# Nanobody substitutions at the interface with universal stress protein F

The starting design was a nanobody (VHH) modelled against universal stress protein F, with all three CDRs and part of its framework in contact. Structures and outcomes here were predicted by computation, and none was measured.

Target sequence: MFKKIMTPVDLAHKGDLGKALDCAADLAKHYGAEVVYVGVTAATPSSTAHNPEEFEAKLKAFAEEQGKQHGVTVSSKMEMCHDPTTEVDDAIIKATKETGADLVIMASHVPNVFDIVWPSNGGSVAEHVDCSVLVVRS

Starting nanobody: EVQLVESGGGLVQPGGSLRLSCAASGFTDDRYLYSWVRQAPGKGLEWIGRIGYLGGTKYNPSLKSLVTISRDNSKNTLYLQMNSLRAEDTATYYCARRLLFYFGFDYWGQGTTVTVSS

Backbone model:
Amino acid sequence: MFKKIMTPVDLAHKGDLGKALDCAADLAKHYGAEVVYVGVTAATPSSTAHNPEEFEAKLKAFAEEQGKQHGVTVSSKMEMCHDPTTEVDDAIIKATKETGADLVIMASHVPNVFDIVWPSNGGSVAEHVDCSVLVVRS
Amino acid sequence: EVQLVESGGGLVQPGGSLRLSCAASGFTDDRYLYSWVRQAPGKGLEWIGRIGYLGGTKYNPSLKSLVTISRDNSKNTLYLQMNSLRAEDTATYYCARRLLFYFGFDYWGQGTTVTVSS
Repeated sequence: MFKKIMTPVDLAHKGDLGKALDCAADLAKHYGAEVVYVGVTAATPSSTAHNPEEFEAKLKAFAEEQGKQHGVTVSSKMEMCHDPTTEVDDAIIKATKETGADLVIMASHVPNVFDIVWPSNGGSVAEHVDCSVLVVRS
Repeated sequence: EVQLVESGGGLVQPGGSLRLSCAASGFTDDRYLYSWVRQAPGKGLEWIGRIGYLGGTKYNPSLKSLVTISRDNSKNTLYLQMNSLRAEDTATYYCARRLLFYFGFDYWGQGTTVTVSS
């Protein structure tokens, strides 16, 4: 069903991503799919990395660790932007096109149903990608 | 404890301007993305725009020429500047917070009401 599963990762704050990461790996194992780990960074230094080359190396290492741990084929994709916090959805959408992903898996932190209002014009990943989106609730 | 408190609403004449504020605890944390969202009476929620940790902004294309979002990290406050207001801008205005790489807003303010009336 799915051949390439993409999941965004926050290398600086790996806290609640475990369930979504495990879901991506389990589905990839089930379908024989590849998992693509997408990271978004600015060119300026951050707590995660001093430059984009260091960020890319860390993202690749994270992906390789996930592939080894779960026994799945992996790759990584770094997206650069001016302000990752504002541009993250656009970066994820761009990455789906560049990688050819047919499923995007994202975590959701909030237990409440809040979102008919996830703004259709606001750059939501689910609204603007040409592929399936799976939201994994904590 | 997370707190988002909007203020600055009130009555304004058509063609007028208004600046709303949202006081946010933990505002300088680089994990969070803040949005302004509004709801006109009897209507659904409408996203206005968002501002990131580094000050980058994105706007609803239909509102882009009318609004400016900014932040003042020293005051833990984000702002919504609205210009050339019209009656259809009458709404309750909310600020909302989202974690990066997560789907959806995890916290909403209580809202502040703006009425545009001649």

Numbering runs sequentially along each chain, without an antibody scheme. CDR2 followed target D83, T85 and T86 through backbone hydrogen bonds, while binder R50 and R98 formed salt bridges with target D89, and K58 with D90. CDR3 laid L100, F101, Y102 and F103 across the target's strands and adjoining residues. CDR1 reached target H13 and T85, and the framework rested on the target loop from V117 to G122.

## F105M

F105 in CDR3 originally lay against target W118. Methionine left predicted binding about the same and was not kept. It only grazed target V110 and D115, suggesting that the aromatic contact was dispensable.

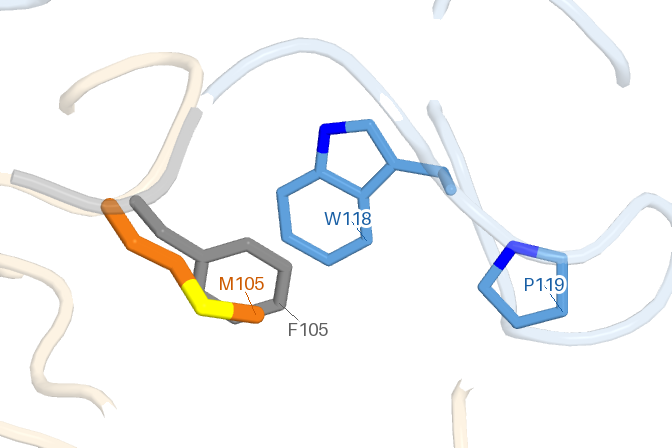
F105M near target W118 and P119, with the old side chain gray, the new one orange and target residues blue. Throughout, dashed lines are the polar contacts of just the one model drawn; some don't hold up in repeat predictions, and the text doesn't count them.

## L99Y

L99 in CDR3 made only marginal contact with target H109. Tyrosine was expected neither to help nor to hurt, so leucine stayed. The ring met target D10 and D16 and the tyrosine hydrogen-bonded to D10, but these added contacts brought no evident benefit.

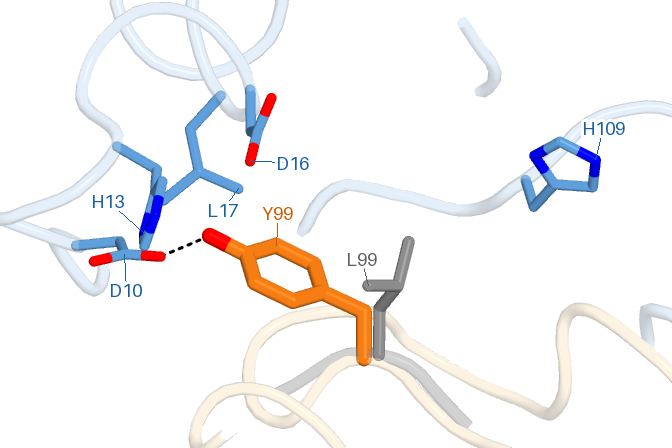
L99Y beside target D10, D16 and H109.

## Y102F

Y102 in CDR3 sat among target D16, L17, A107, S108 and H109. Removing its hydroxyl made no appreciable difference to predicted binding, and tyrosine was retained. Phenylalanine had the same neighbours, so the ring probably did most of the work.

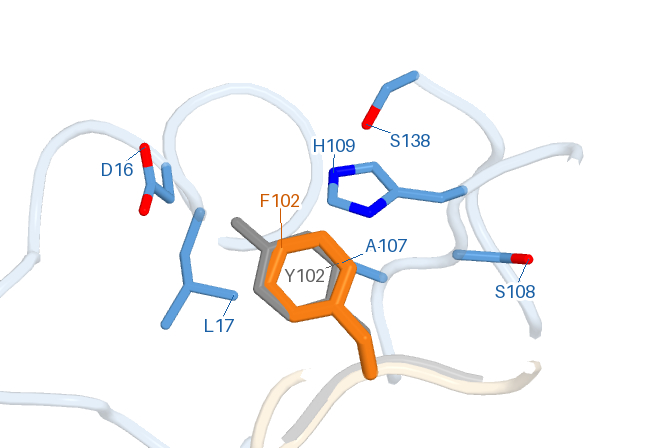
Y102F among target D16, L17, A107, S108 and H109.

## L100Y

L100 in CDR3 rested on target T85 and V88. Tyrosine was predicted to improve binding, and this mutant became the best design so far. It kept both contacts and reached target P84, although binder R50 lost a hydrogen bond to the backbone of target G122. The larger ring probably covered the patch more fully, as aromatic faces pair well with proline.

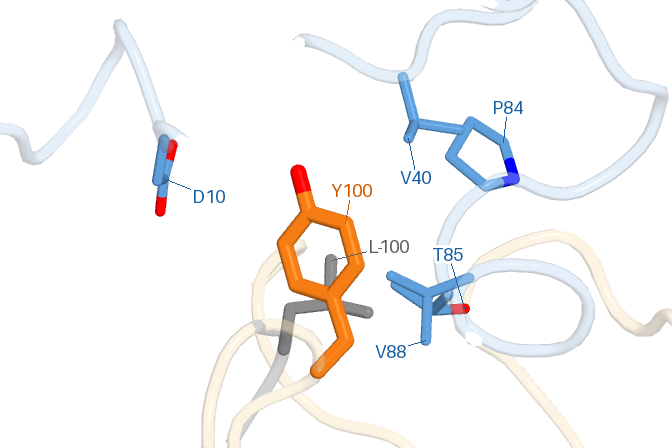
L100Y beside target P84, T85 and V88.

## G52M + Y53N

In CDR2, the backbones of G52 and Y53 hydrogen-bonded to target T86 and T85, respectively. Replacing both was predicted to impair binding severely, and the mutant was dropped. It could not be placed reliably on the target. A side chain at position 52 may have crowded the close backbone approach, but this mutant could not separate the two substitutions.

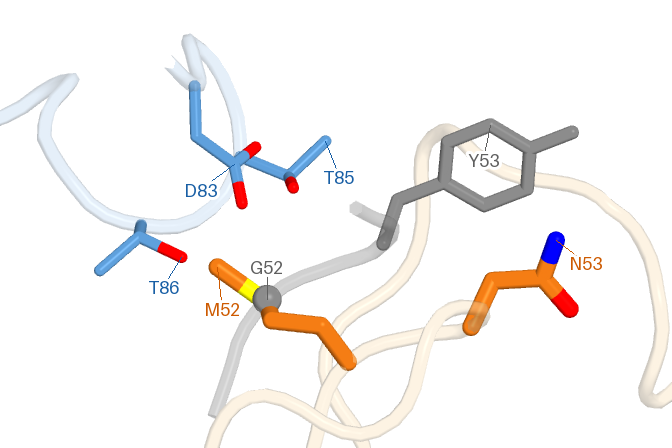
G52M + Y53N near target D83, T85 and T86.

## R31L + Y32L

In CDR1, R31 touched target H13 and formed a salt bridge with D16, while Y32 skimmed target T85. The two leucines were expected to hurt badly and were discarded. The modelled placement was too uncertain to read contacts from. Loss of the charge pair or a change in loop shape could have been responsible.

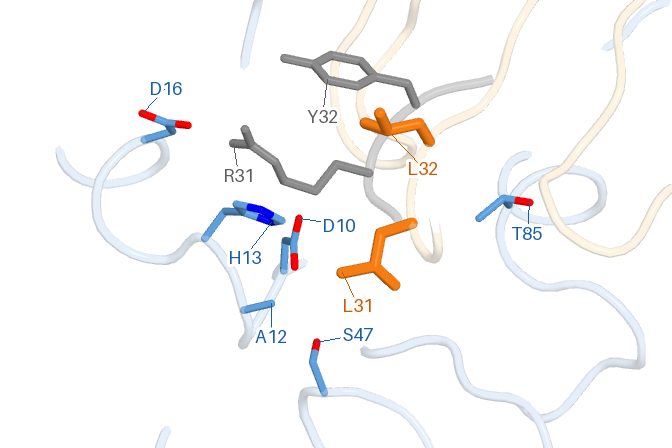
R31L + Y32L near target H13, D16 and T85.

## F101I

F101 in CDR3 contacted target P8, V9, D10, V40 and V88. Predicted binding improved with isoleucine, which joined L100Y in the best design so far. I101 retained only P8, V9 and D10, but binder Y100 gained a hydrogen bond to the backbone of target V40, and binder R31 switched its salt bridge from D16 to D10. The smaller hydrophobic side chain may have given its neighbour room to settle.

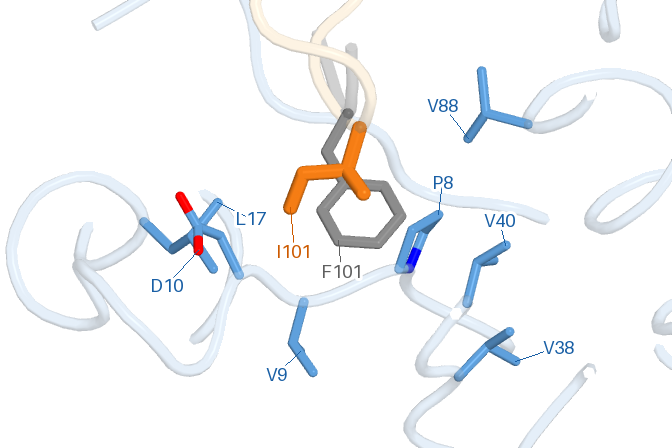
F101I among target P8, V9, D10, V40 and V88.

## I101P + Y102L

Binder I101 lay against target P8 through D10, while Y102 occupied its site between target L17 and H109 and hydrogen-bonded to the D16 backbone. This pair was predicted to impair binding greatly and was not kept. Proline preserved the contacts of isoleucine, but leucine reached only target A107 and H109. Losing the ring was a plausible cause, though proline may also have strained CDR3.

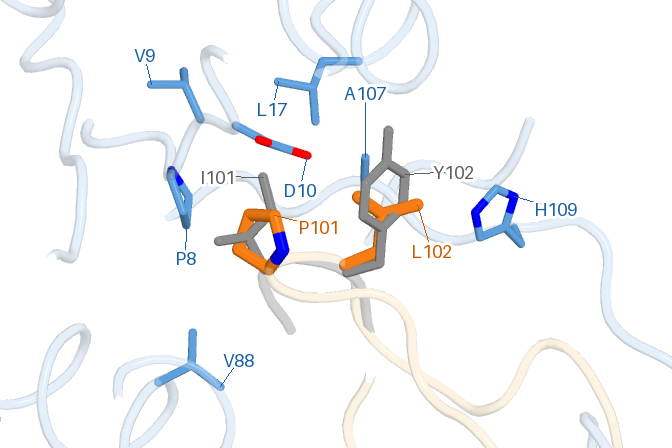
I101P + Y102L near target P8, V9, D10, A107 and H109.

## R98Y

R98 in CDR3 formed a salt bridge with target D89. Tyrosine was expected to hurt substantially, so arginine stayed. Y98 found no consistent partner, and binder G52 and G56 lost their hydrogen bonds to target T86. Binder K58 picked up D89, but apparently could not replace a positive charge supplied from CDR3.

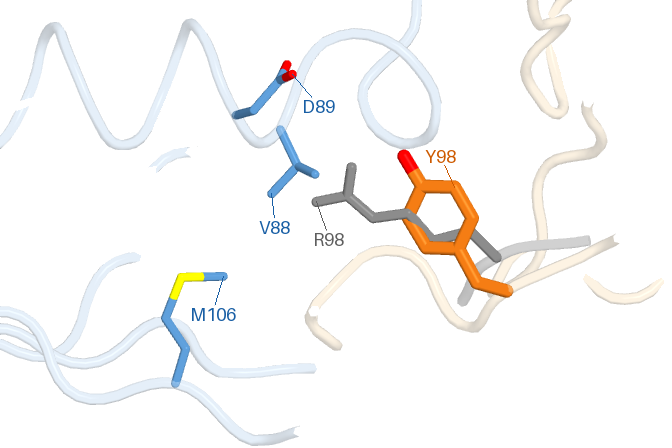
R98Y beside target V88, D89 and M106.

## F105K

Binder F105 by now only brushed target F114, D115 and V117. Lysine sharply impaired predicted binding and was rejected. It made no lasting contact, and the nanobody shifted, bringing its L33, S35 and R98 onto target W118 and breaking salt bridges to target D10 and D89. Since methionine had been tolerated, this position probably needed a nonpolar side chain to support the binding pose.

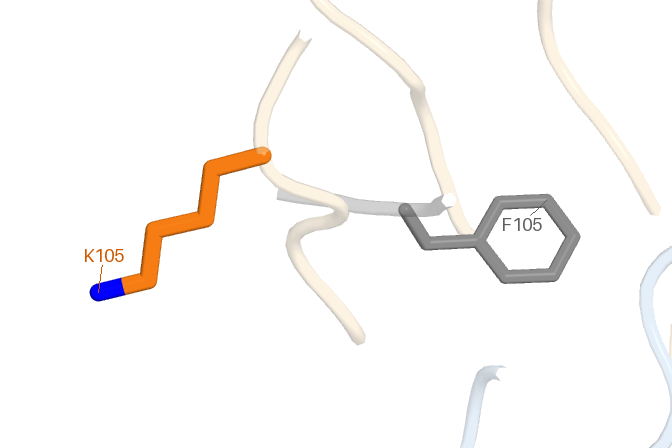
F105K, with the old binder laid onto the new pose.

## L33E

L33 in CDR1 leaned on target T85. Glutamate was predicted to impair binding and was not adopted. It still touched T85, but binder R50 lost its salt bridge to target D89, and Y100 its hydrogen bond to target V40. The new acid may have competed for the nanobody's own arginine.

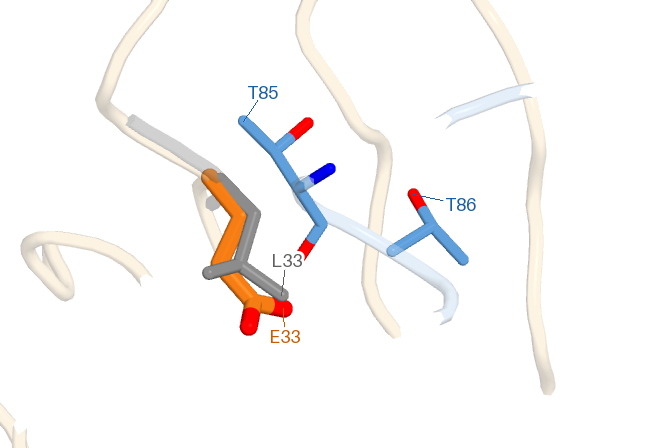
L33E beside target T85 and T86.

## L54I + Y107F

L54 in CDR2 lay against target D83 and hydrogen-bonded to it through the backbone, while Y107 in CDR3 grazed target N112. Together the substitutions were expected to hurt, and neither was kept. I54 touched target H82 and D83, but binder positions 54 and 55 lost their backbone bonds to D83, and F107 had no regular partner. Branching close to the backbone may have disturbed CDR2, though Y107F could have contributed.

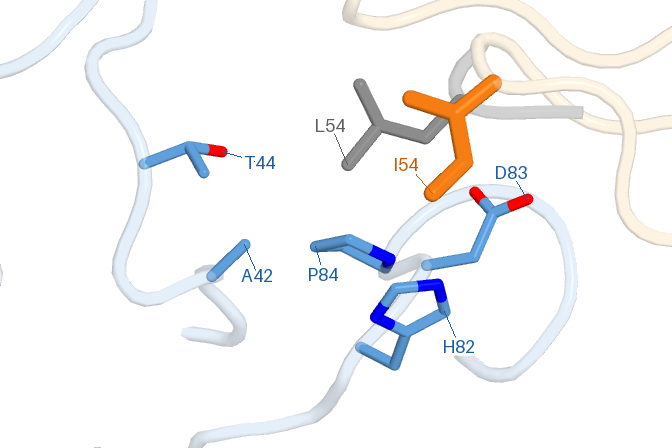
L54I near target H82, D83 and P84.

## T57G

T57 in CDR2 had only a glancing contact with target T86. Predicted binding was impaired by glycine, so threonine remained. The contacts were essentially unchanged and did not explain the result; extra loop flexibility was one possibility.

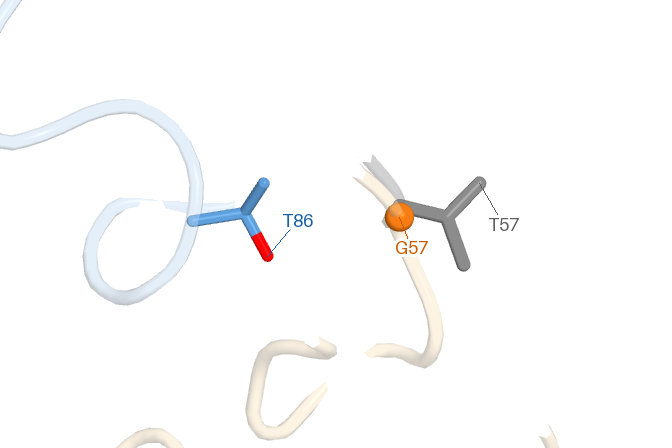
T57G beside target T86.

## L33E + Y100L

Binder L33 touched target T85, while Y100 covered P84, T85 and V88 and bonded to the V40 backbone. The mutant was expected to hurt binding severely and was set aside. E33 kept its contact, but L100 held only P84 and V88, and CDR1 lost polar links to target S47 and D10. The setback exceeded that of L33E alone, consistent with a real contribution from the tyrosine.

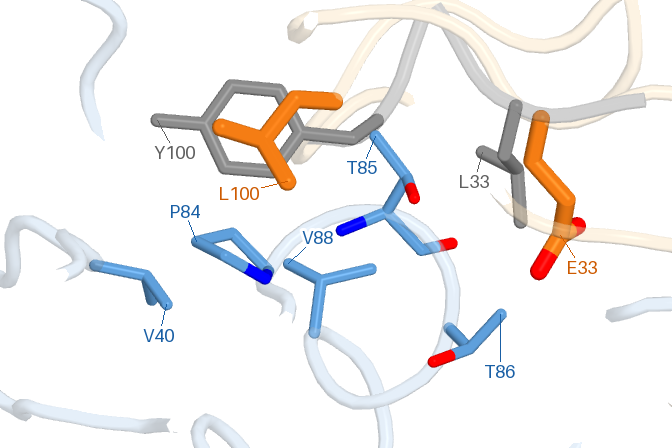
L33E + Y100L near target V40, P84, T85 and V88.

## K58V

K58 in CDR2 lay along target T86 and paired with D90. Valine was predicted to impair binding and was dropped. It scarcely reached T86 and could form no salt bridge, and binder R50 also lost its bridge to target D89. This acidic patch seemed to favor a long, positive side chain.

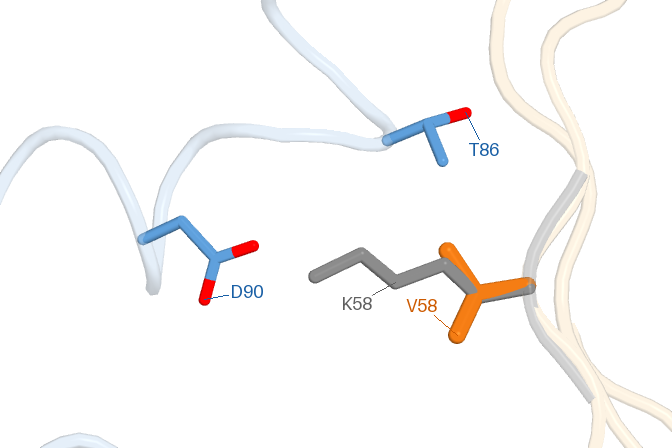
K58V beside target T86 and D90.

## Y53L

Binder Y53 held target T85 through a backbone hydrogen bond. Leucine was expected to hurt, and tyrosine stayed. That bond survived and binder R31 regained target D16, but binder D30 and Y100 lost hydrogen bonds to the backbones of target S47 and V40. The ring may have helped position the neighbouring loops.

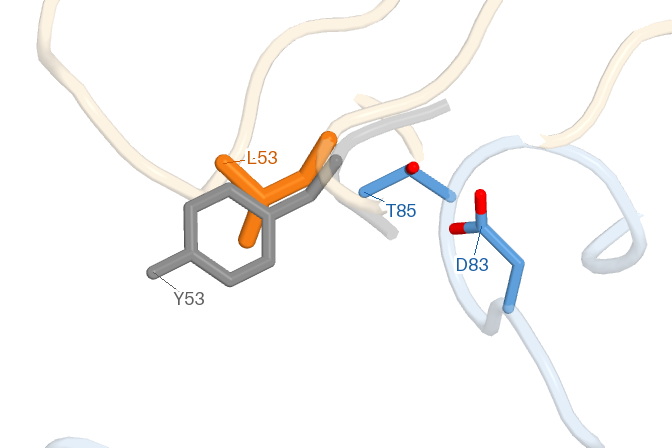
Y53L near target D83 and T85.

## L54N

Binder L54 met target D83 through both close packing and a backbone hydrogen bond. Asparagine impaired predicted binding and was not carried forward. It remained against D83 without the backbone bond. Isoleucine had lost the same bond, suggesting that leucine suited the geometry of this turn.

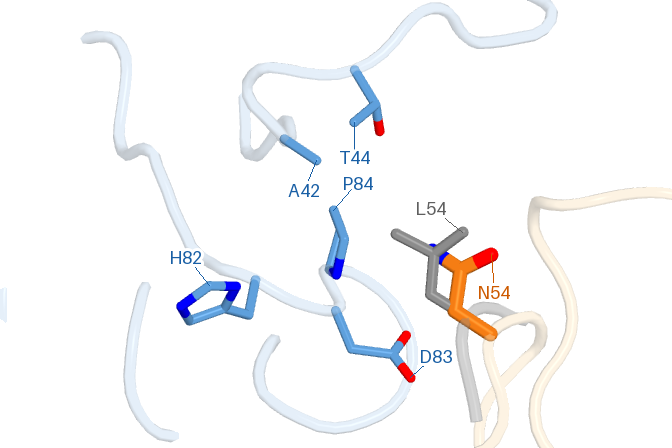
L54N near target H82, D83 and P84.

## G55E + L99D

The backbone of G55 in CDR2 bonded to target D83, and L99 in CDR3 now rested against target H109. The pair was predicted to improve binding greatly, making this the best design so far. E55 kept the backbone bond, and binder Y100 gained contact with target D10 while losing its bond to V40. However, D99 sat near the like-charged D10, and binder R31 lost its polar links to target D10 and H13. These contacts did not account for the gain, and neither substitution was tried alone.

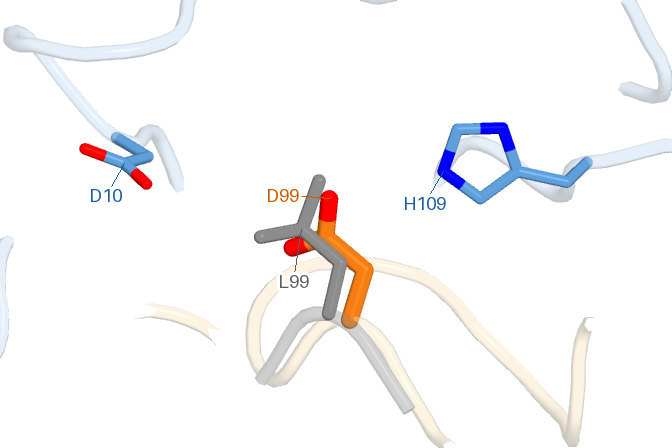
L99D beside target D10 and H109.

## The final design and what the target favors

The best design overall carried G55E + L99D + L100Y + F101I. It was predicted to bind far better than the start, with a confidently modelled interface.

Final nanobody: EVQLVESGGGLVQPGGSLRLSCAASGFTDDRYLYSWVRQAPGKGLEWIGRIGYLEGTKYNPSLKSLVTISRDNSKNTLYLQMNSLRAEDTATYYCARRDYIYFGFDYWGQGTTVTVSS

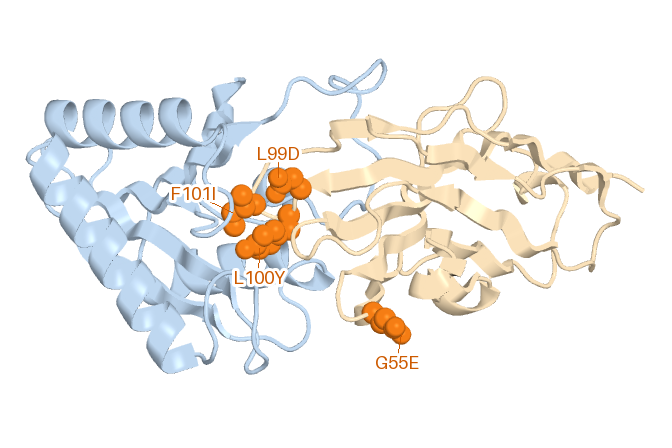
The final complex, with the target pale blue, the binder pale orange and the substituted side chains as orange spheres.

In CDR3, the predictions favored tyrosine at 100 against target P84, T85 and V88, isoleucine over phenylalanine at 101, and probably an aromatic ring at 102. Binder F103, never varied, paired backbone to backbone with target A107. Binder E55 and D99 were favored together, for reasons that remained unclear.

Opposite target D89 and D90, the predictions favored positive side chains at binder 98 and 58, alongside the unvaried R50. Along target D83 to T86, they favored an intact run of CDR2 backbone hydrogen bonds, with G52, Y53, L54 and T57 retained.

They argued against removing those positive charges, placing glutamate at binder 33, or replacing R31 and Y32 together with leucine. Light contact did not make a position free to change: binder 57 fared worse as glycine, and 105 tolerated nonpolar methionine but not lysine.